A largely helical protein surface can give a binder little to hold. At this site on a PadR N-terminal domain-containing transcription regulator, small alanines and serines lie among acidic and basic side chains. A nanobody has to fit closely against the former while accommodating the charges on the latter. All structures and binding effects described here are model predictions, not experimental findings.

Target sequence: MISADAIRGYIDLIVLSLLKRQPSYAYDLAKTITEVSDGEYTIKQTTLYTALKRLESAGLAASYAGVSDSGKSRTYYRLTSEGTAHLAAKVSEWEDTKTLIDRFAKGAH

Starting nanobody: EVQLVESGGGLVQAGGSLRLSCAASGFTLSSYLNTWYRQAPGKEREWVAAITSRGNTVYADSVKGRFTISRDNSKNTVYLQMNSLKPEDTAVYYCNVVDIRDISNRIKYWGQGTQVTVSS

The predicted pose of the binder on its target:
Amino acid sequence: MISADAIRGYIDLIVLSLLKRQPSYAYDLAKTITEVSDGEYTIKQTTLYTALKRLESAGLAASYAGVSDSGKSRTYYRLTSEGTAHLAAKVSEWEDTKTLIDRFAKGAH
Amino acid sequence: EVQLVESGGGLVQAGGSLRLSCAASGFTLSSYLNTWYRQAPGKEREWVAAITSRGNTVYADSVKGRFTISRDNSKNTVYLQMNSLKPEDTAVYYCNVVDIRDISNRIKYWGQGTQVTVSS
């Protein structure tokens, strides 16, 4: 069970990681987040749109017009080169954070 | 005082090599994402390469396989080894630091730049 506060700081990492796999549009990203988390996390549409706009404004993602597999016009997002570097740094930060917290959490019962 | 100082630029023949350095003072480079950008005359600034606090590296497609970014934490210095240089690599090269925690103002510090000129 994952709290909303625990996941909030990692939404950008999650979205960028999925864009690294392939360009995608918001509906597909939300569906994929639910699937990859085995239903443990379903992102609100407003939260996802806010994250995509933030990432685009920062130059970490770029949008373009595309056609989905169902033939519907969609706004796609792709990872930029700066976004790739940012994602690598966020993953590194997460790994360091996990290692640090584990040092204190081990044996605390 | 916070400073980033690039050096190592110059004139080189196509196919040659240069090593750029970016020395930081007033803060610890490895606390940030360290990046190189370049800007050719009349063109927009172009991201080139980055190295994370853990040493992971990412490159623009145009330089991948030719350029290598590295960092010496004991000297608080990041490097860009540029091999197989082409005239299209001619630009002012800037190092900067990126605070990934401040997405609205990611780039904290810029160096003044070092000129690289690759003659045909």
């Amino acid at each position: 069970m994952i709290s909303a506060d625990a996941i909030r700081g990692y939404i950008d990492l999650i979205v960028l990681s999925l864009l690294k796999r392939q360009p995608s549009y918001a509906y597909d990203l939300a569906k994929t987040i639910t699937e990859v988390s085995d239903g443990e996390y379903t992102i609100k549409q407003t939260t996802l749109y806010t994250a995509l706009k933030r990432l685009e404004s920062a130059g970490l993602a770029a949008s373009y017009a595309g056609v989905s597999d169902s033939g519907k016009s969609r706004t796609y997002y792709r990872l930029t080169s700066e976004g790739t570097a940012h994602l690598a740094a966020k993953v590194s930060e997460w790994e360091d954070t996990k290692t640090l917290i584990d040092r204190f959490a081990k044996g605390a019962h | 005082e916070v400073q980033l100082v690039e050096s190592g630029g110059g004139l080189v023949q196509a196919g040659g090599s240069l090593r750029l350095s970016c020395a930081a003072s007033g803060f610890t480079l490895s606390s940030y994402l360290n990046t190189w950008y370049r800007q050719a005359p009349g063109k927009e600034r172009e991201w080139v390469a980055a190295i994370t606090s853990r040493g992971n590296t990412v490159y623009a497609d145009s330089v991948k396989g030719r350029f290598t970014i590295s960092r010496d934490n004991s000297k608080n210095t990041v490097y860009l080894q540029m091999n197989s240089l082409k005239p299209e690599d001619t630009a002012v090269y800037y190092c900067n630091v990126v605070d990934i925690r401040d997405i609205s103002n990611r780039i904290k510090y810029w160096g003044q730049g070092t000129q690289v000129t690759v003659s045909s």

Residues are numbered sequentially along each chain, without an antibody numbering scheme. Each round edits the incumbent, the best design so far, and is judged against it.

## Round 1: I100A

Binder I100, in CDR3, packs against the target's H86, A89, K90 and E93. With I100A, the design is a far poorer predicted binder, and the edit is dropped. No reliable pose emerges, so there are no new contacts to inspect. A lone methyl group probably cannot fill the space that isoleucine occupies.

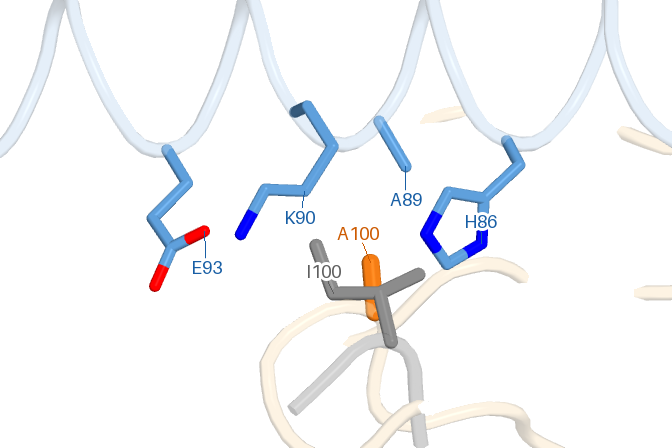
I100A beside target H86, A89, K90 and E93, with the old side chain in gray, the new one in orange and target residues in blue. The close-ups each come from a single predicted structure, whose polar contacts are dashed; only those that persist from model to model count as bonds in the text.

## Round 2: R106S

R106S shortens a CDR3 arginine that rests on target L60. The edit is predicted to strengthen binding, and this design becomes the incumbent.

S106 makes no lasting contact, but the pose shifts. Binder W47 moves from target S81 onto T84 and A88, binder Y37 gains S81 while losing its hydrogen bond to E82, and binder L33 leaves A85. The benefit may come from this reseating rather than from serine itself.

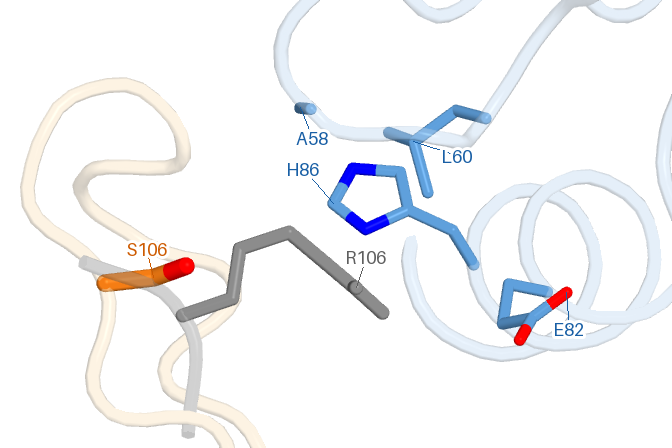
R106S with target A58, L60, E82 and H86.

## Round 3: L29I+S106R

Neither binder L29, in CDR1, nor S106 has a steady hold on the target. L29I+S106R ranks lower, so the incumbent stays.

I29 remains out of contact, while R106 forms a salt bridge with target E82. The pose shifts again, restoring several starting contacts and costing binder Y37 its packing on S81 and E82. A new salt bridge evidently need not pay for the rearrangement around it.

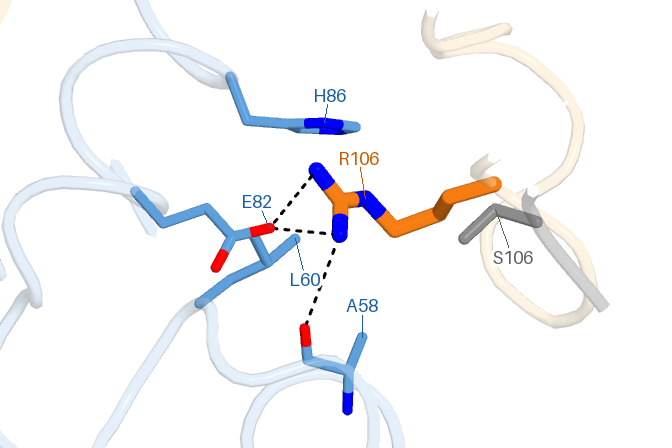
S106R with target A58, L60, E82 and H86.

## Round 4: N56R+V58L

In CDR2, binder N56 hydrogen-bonds to target S92 and D96, and binder V58 touches A88. N56R+V58L is expected to enhance affinity, and both edits are carried forward.

R56 forms a salt bridge with D96, and L58 spreads over A88, A89 and S92. Elsewhere, binder K108 pairs with target E82. Arginine suits an acidic partner and leucine reaches farther than valine across small residues, so either edit could be responsible.

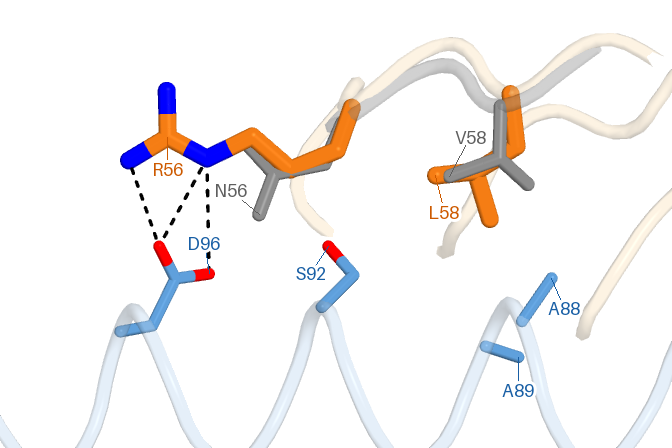
V58L and N56R with target A88, A89, S92 and D96.

## Round 5: R54H+R56N+L58F+D102N

Binder R54 and R56 both form salt bridges with target D96, L58 covers A88, A89 and S92, and binder D102 has no regular partner. R54H+R56N+L58F+D102N is predicted to weaken binding greatly and is discarded.

H54 hydrogen-bonds to D96 and N56 to S92, F58 loses A89, and N102 stays free. Binder K108 also loses target E82 and the A58 backbone. Giving up the charge pairing at D96 is a plausible cost, though the edits cannot be separated.

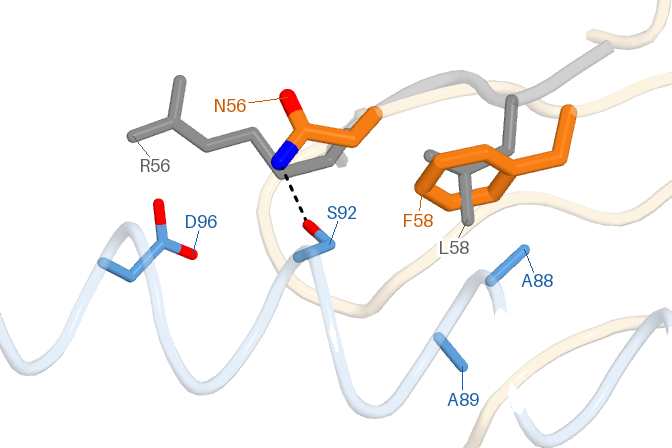
L58F and R56N with target A88, A89, S92 and D96.

## Round 6: R54H+L58F+I100Y+I103H

These edits reach binder R54, paired with target D96, and L58, on the A88 patch. They also replace I100, on target H86 and A89, and I103, on target R54, A58 and L60. The design ranks far lower and is not kept.

The nanobody takes a different pose. H54 meets target E95, D96 and T99, F58 lies against K20, L87, A88 and V91, Y100 hydrogen-bonds to S92 and D96, and H103 is disengaged. The larger aromatic side chains may not fit the earlier arrangement.

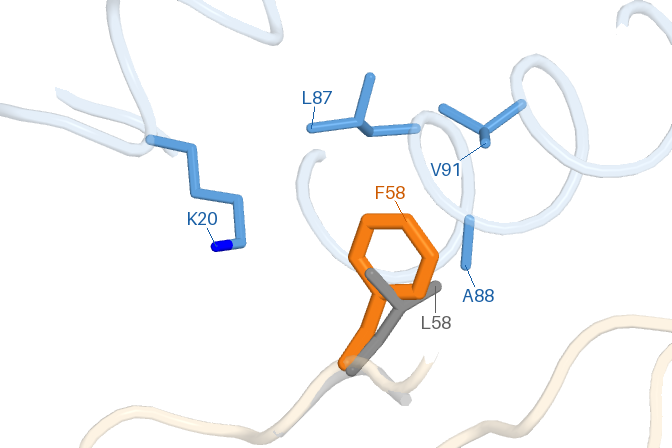
L58F with target K20, L87, A88 and V91, the old binder laid onto the new pose.

## Round 7: R54N+L58Y

R54N+L58Y replaces the binder's R54, a partner of target D96, and the leucine spanning A88, A89 and S92. A large loss of affinity is expected, and the incumbent stands.

N54 only grazes D96, Y58 retains just A88, and binder K108 again lets go of target E82 and A58. Lost charge and a poorer fit on the helix probably both contribute.

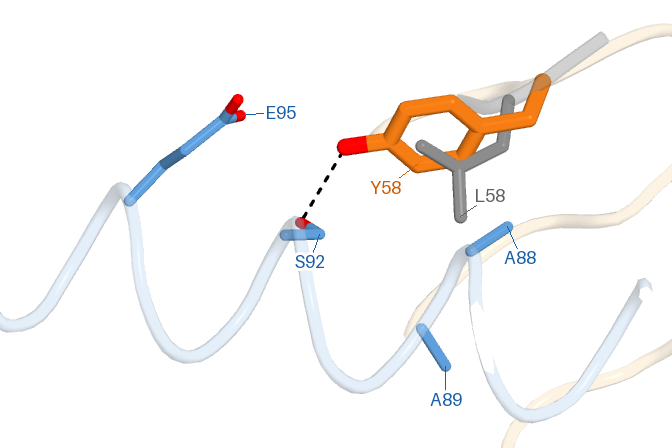
L58Y with target A88, A89, S92 and E95.

## Round 8: L58I+S104R

Binder L58 lies across target A88, A89 and S92, while S104, in CDR3, brushes target R54. L58I+S104R gives a poorer predicted binder and is set aside.

I58 keeps the alanines but misses S92, R104 scarcely meets target R54, and the salt bridge from binder K108 to E82 disappears. Isoleucine branches closer to the backbone than leucine, which may limit its reach. Placing arginine near arginine could also cost something.

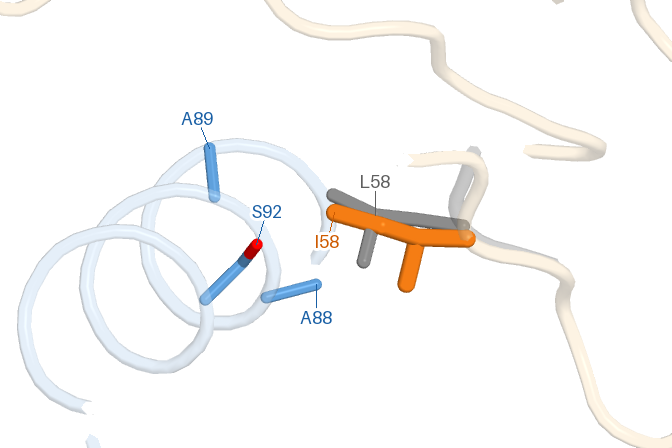
L58I with target A88, A89 and S92.

## Round 9: I103N

I103N puts a polar side chain where binder I103 packs against target R54, A58 and L60. Predicted binding is essentially unchanged, and isoleucine stays.

N103 has no steady contact, while binder I100 gains a backbone hydrogen bond to target K90. Either the lost packing matters little or the new bond offsets it.

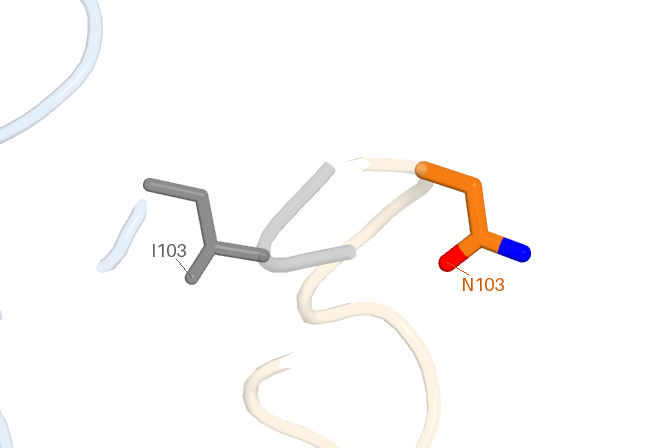
I103N, with the old binder laid onto the new pose and no target residue near enough to draw.

## Round 10: L29I+T35S+S106R+I107L

Of the binder residues edited here, T35 lightly touches target A85, while L29, S106 and I107 make no consistent contact. L29I+T35S+S106R+I107L is predicted to stabilize the complex and becomes the incumbent.

R106 now hydrogen-bonds to the backbone of target A58, which binder K108 releases, and binder W47 gains a backbone hydrogen bond to S81. I29, S35 and L107 have no steady partners. L29I+S106R ranked lower in round 3, so context appears to matter: the accompanying edits, or the CDR2 changes made since, may let the arginine settle differently.

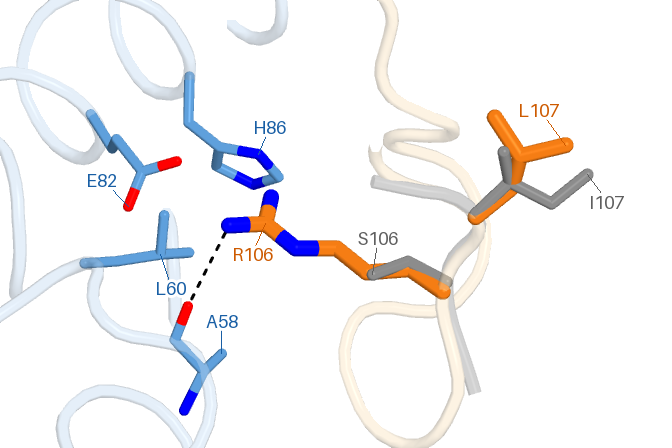
S106R and I107L with target A58, L60, E82 and H86.

## Round 11: L58F

L58F alone tests the binder position that covers target A88, A89 and S92. It is predicted to weaken binding, so leucine remains.

F58 keeps A88 and S92 but loses A89, which binder T52 picks up. Binder R45 loses a backbone hydrogen bond to target S81. With the edit isolated, the likely explanation is that a rigid ring fits this patch less well than leucine does.

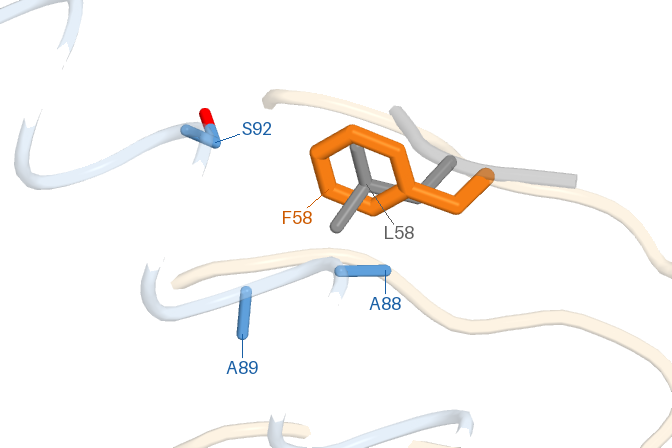
L58F with target A88, A89 and S92.

## Round 12: S104D

Binder S104 makes only glancing contact with target R54. With S104D the design ranks about level, and the incumbent is retained.

D104 packs against that arginine without forming a salt bridge. Opposite charges at an interface edge may gain little when water can satisfy both.

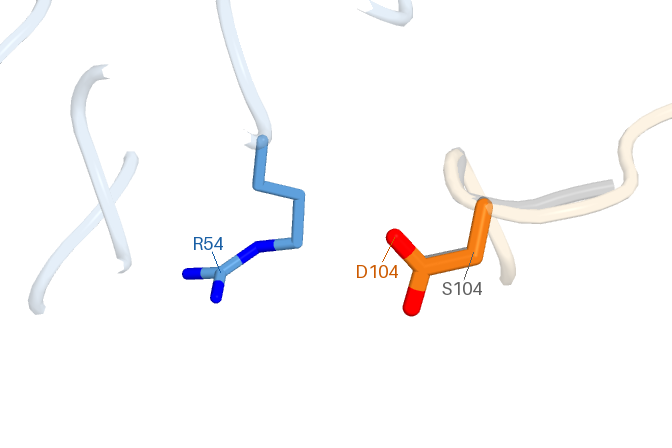
S104D beside target R54.

## Round 13: L33A+R54K+S104Y+R106W

Binder L33 rests on target A89, and binder R54 pairs with D96. In CDR3, S104 skims target R54 and R106 bonds to the A58 backbone. Together, the edits are predicted to destabilize the complex severely, and none is kept.

A33, K54 and W106 all lack steady contacts, though Y104 packs on target A58. Binder R45 replaces K108 as the partner of E82. Lysine preserves the charge at position 54 but not the salt bridge, hinting that arginine's reach matters, although the other edits cloud that inference.

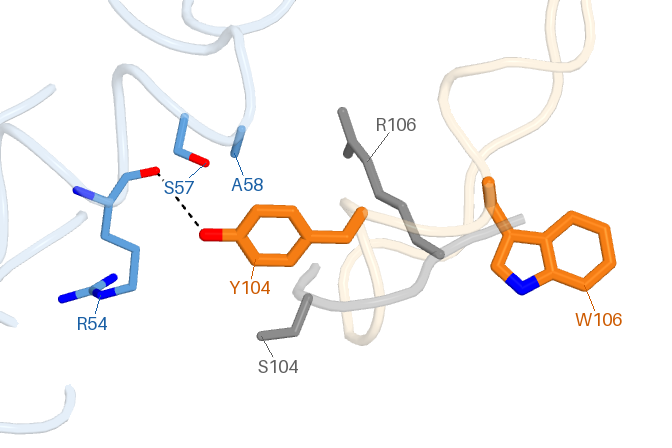
R106W and S104Y with target R54, S57 and A58, the old binder laid onto the new pose.

## Round 14: I100V

Binder I100 now sits against target H86 and K90, and I100V trims it by one carbon. Expected affinity hardly moves, and the incumbent keeps its place.

V100 touches the same residues. Set beside the alanine in round 1, this suggests that a branched hydrophobic side chain supplies the necessary bulk, with isoleucine's extra carbon optional.

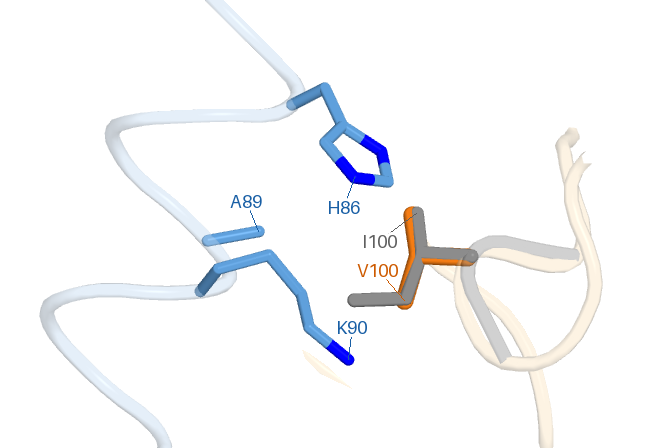
I100V with target H86, A89 and K90.

## Round 15: R56M+I100W+I103L+S104D

Binder R56 pairs with target D96, I100 contacts H86 and K90, I103 lies on target R54, A58 and L60, and S104 is just within reach of that arginine. R56M+I100W+I103L+S104D is a much poorer predicted binder and is dropped.

No dependable pose is found. S104D was neutral alone and position 103 tolerated asparagine, so suspicion falls on the bulky tryptophan and the lost charge at 56, without proof for either.

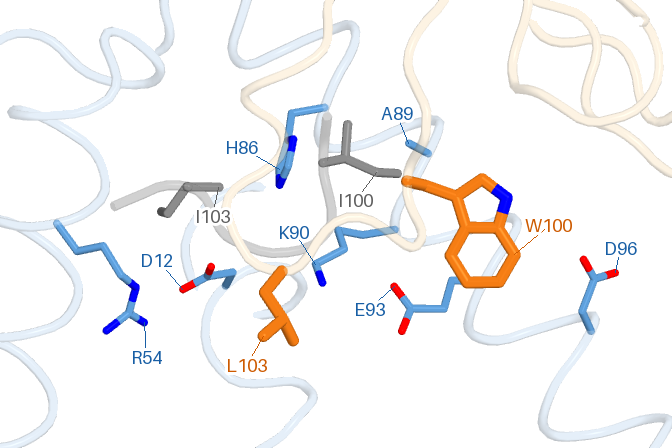
I100W and I103L with target D12, R54, H86, A89, K90, E93 and D96.

## Round 16: R56G+L58F+S104V+R106N

Going in, binder R56 holds target D96, L58 covers the A88 patch, S104 grazes target R54, and R106 bonds to the A58 backbone. The combination ranks far below the incumbent and is abandoned.

G56 loses D96, F58 again misses A89, V104 remains peripheral, and N106 packs on target A58 without the hydrogen bond. Binder W110 also leaves E82. The drop exceeds that for L58F alone, so removing the arginines probably adds to the cost.

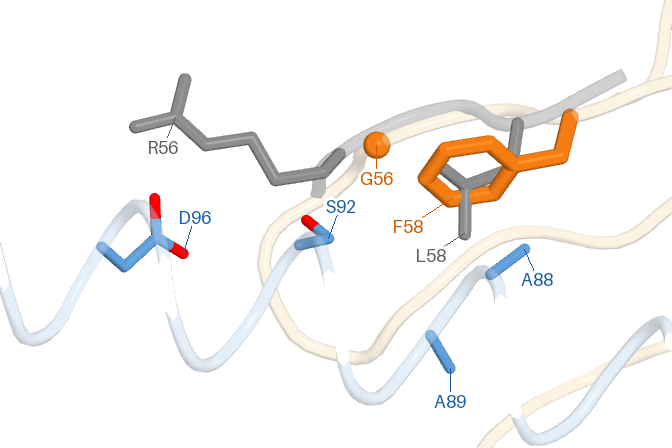
L58F and R56G with target A88, A89, S92 and D96.

## Round 17: L58S+K108L

Binder L58 spans target A88, A89 and S92, and K108 forms a salt bridge with E82. L58S+K108L is expected to reduce affinity, leaving the incumbent in place.

S58 hardly reaches A88 and L108 has no steady partner. Binder R45 takes over E82, T52 meets A89 and R56 meets S92, which may cushion the lost packing and charge.

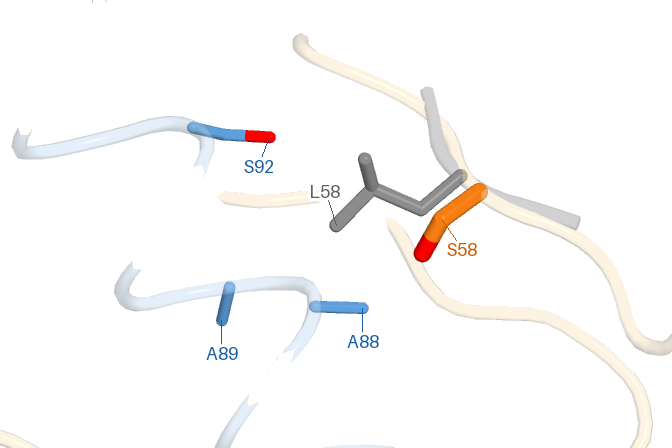
L58S with target A88, A89 and S92.

## What this target wants

The best design comes from round 10 and is a far better predicted binder than the start, with a confidently modelled interface. It carries L29I+T35S+N56R+V58L+I107L, and position 106 is back to arginine.

Final nanobody: EVQLVESGGGLVQAGGSLRLSCAASGFTISSYLNSWYRQAPGKEREWVAAITSRGRTLYADSVKGRFTISRDNSKNTVYLQMNSLKPEDTAVYYCNVVDIRDISNRLKYWGQGTQVTVSS

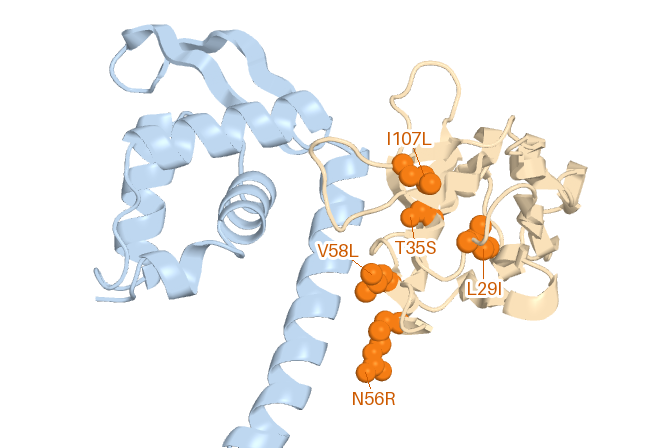
The final complex, with the target in pale blue, the binder in pale orange and side chains that differ from the start as orange spheres.

The predictions favor medium-sized aliphatic side chains against the target helix running from S81 to D96. Leucine at binder position 58 covers A88, A89 and S92, and isoleucine or valine at 100 fits against H86 and K90. Binder L33 adds packing on A89. Framework Y37, W47 and W110 cover the S81 to A88 stretch, though they are never edited.

Around this packing, the predictions favor complementary charges: binder R54 and R56 for target D96, and K108 for E82, with framework E44 also pairing with target R78. Support for the basic residues comes only from combined edits. Positions 103 and 104 look more forgiving, and the value of R106 appears to depend on context.

The modelled results argue against alanine at 100, phenylalanine at 58 and, less directly, other replacements for L58, large rings at 100 and loss of the arginines facing D96. They favor a close fit along the helix over simply adding bulk or charge.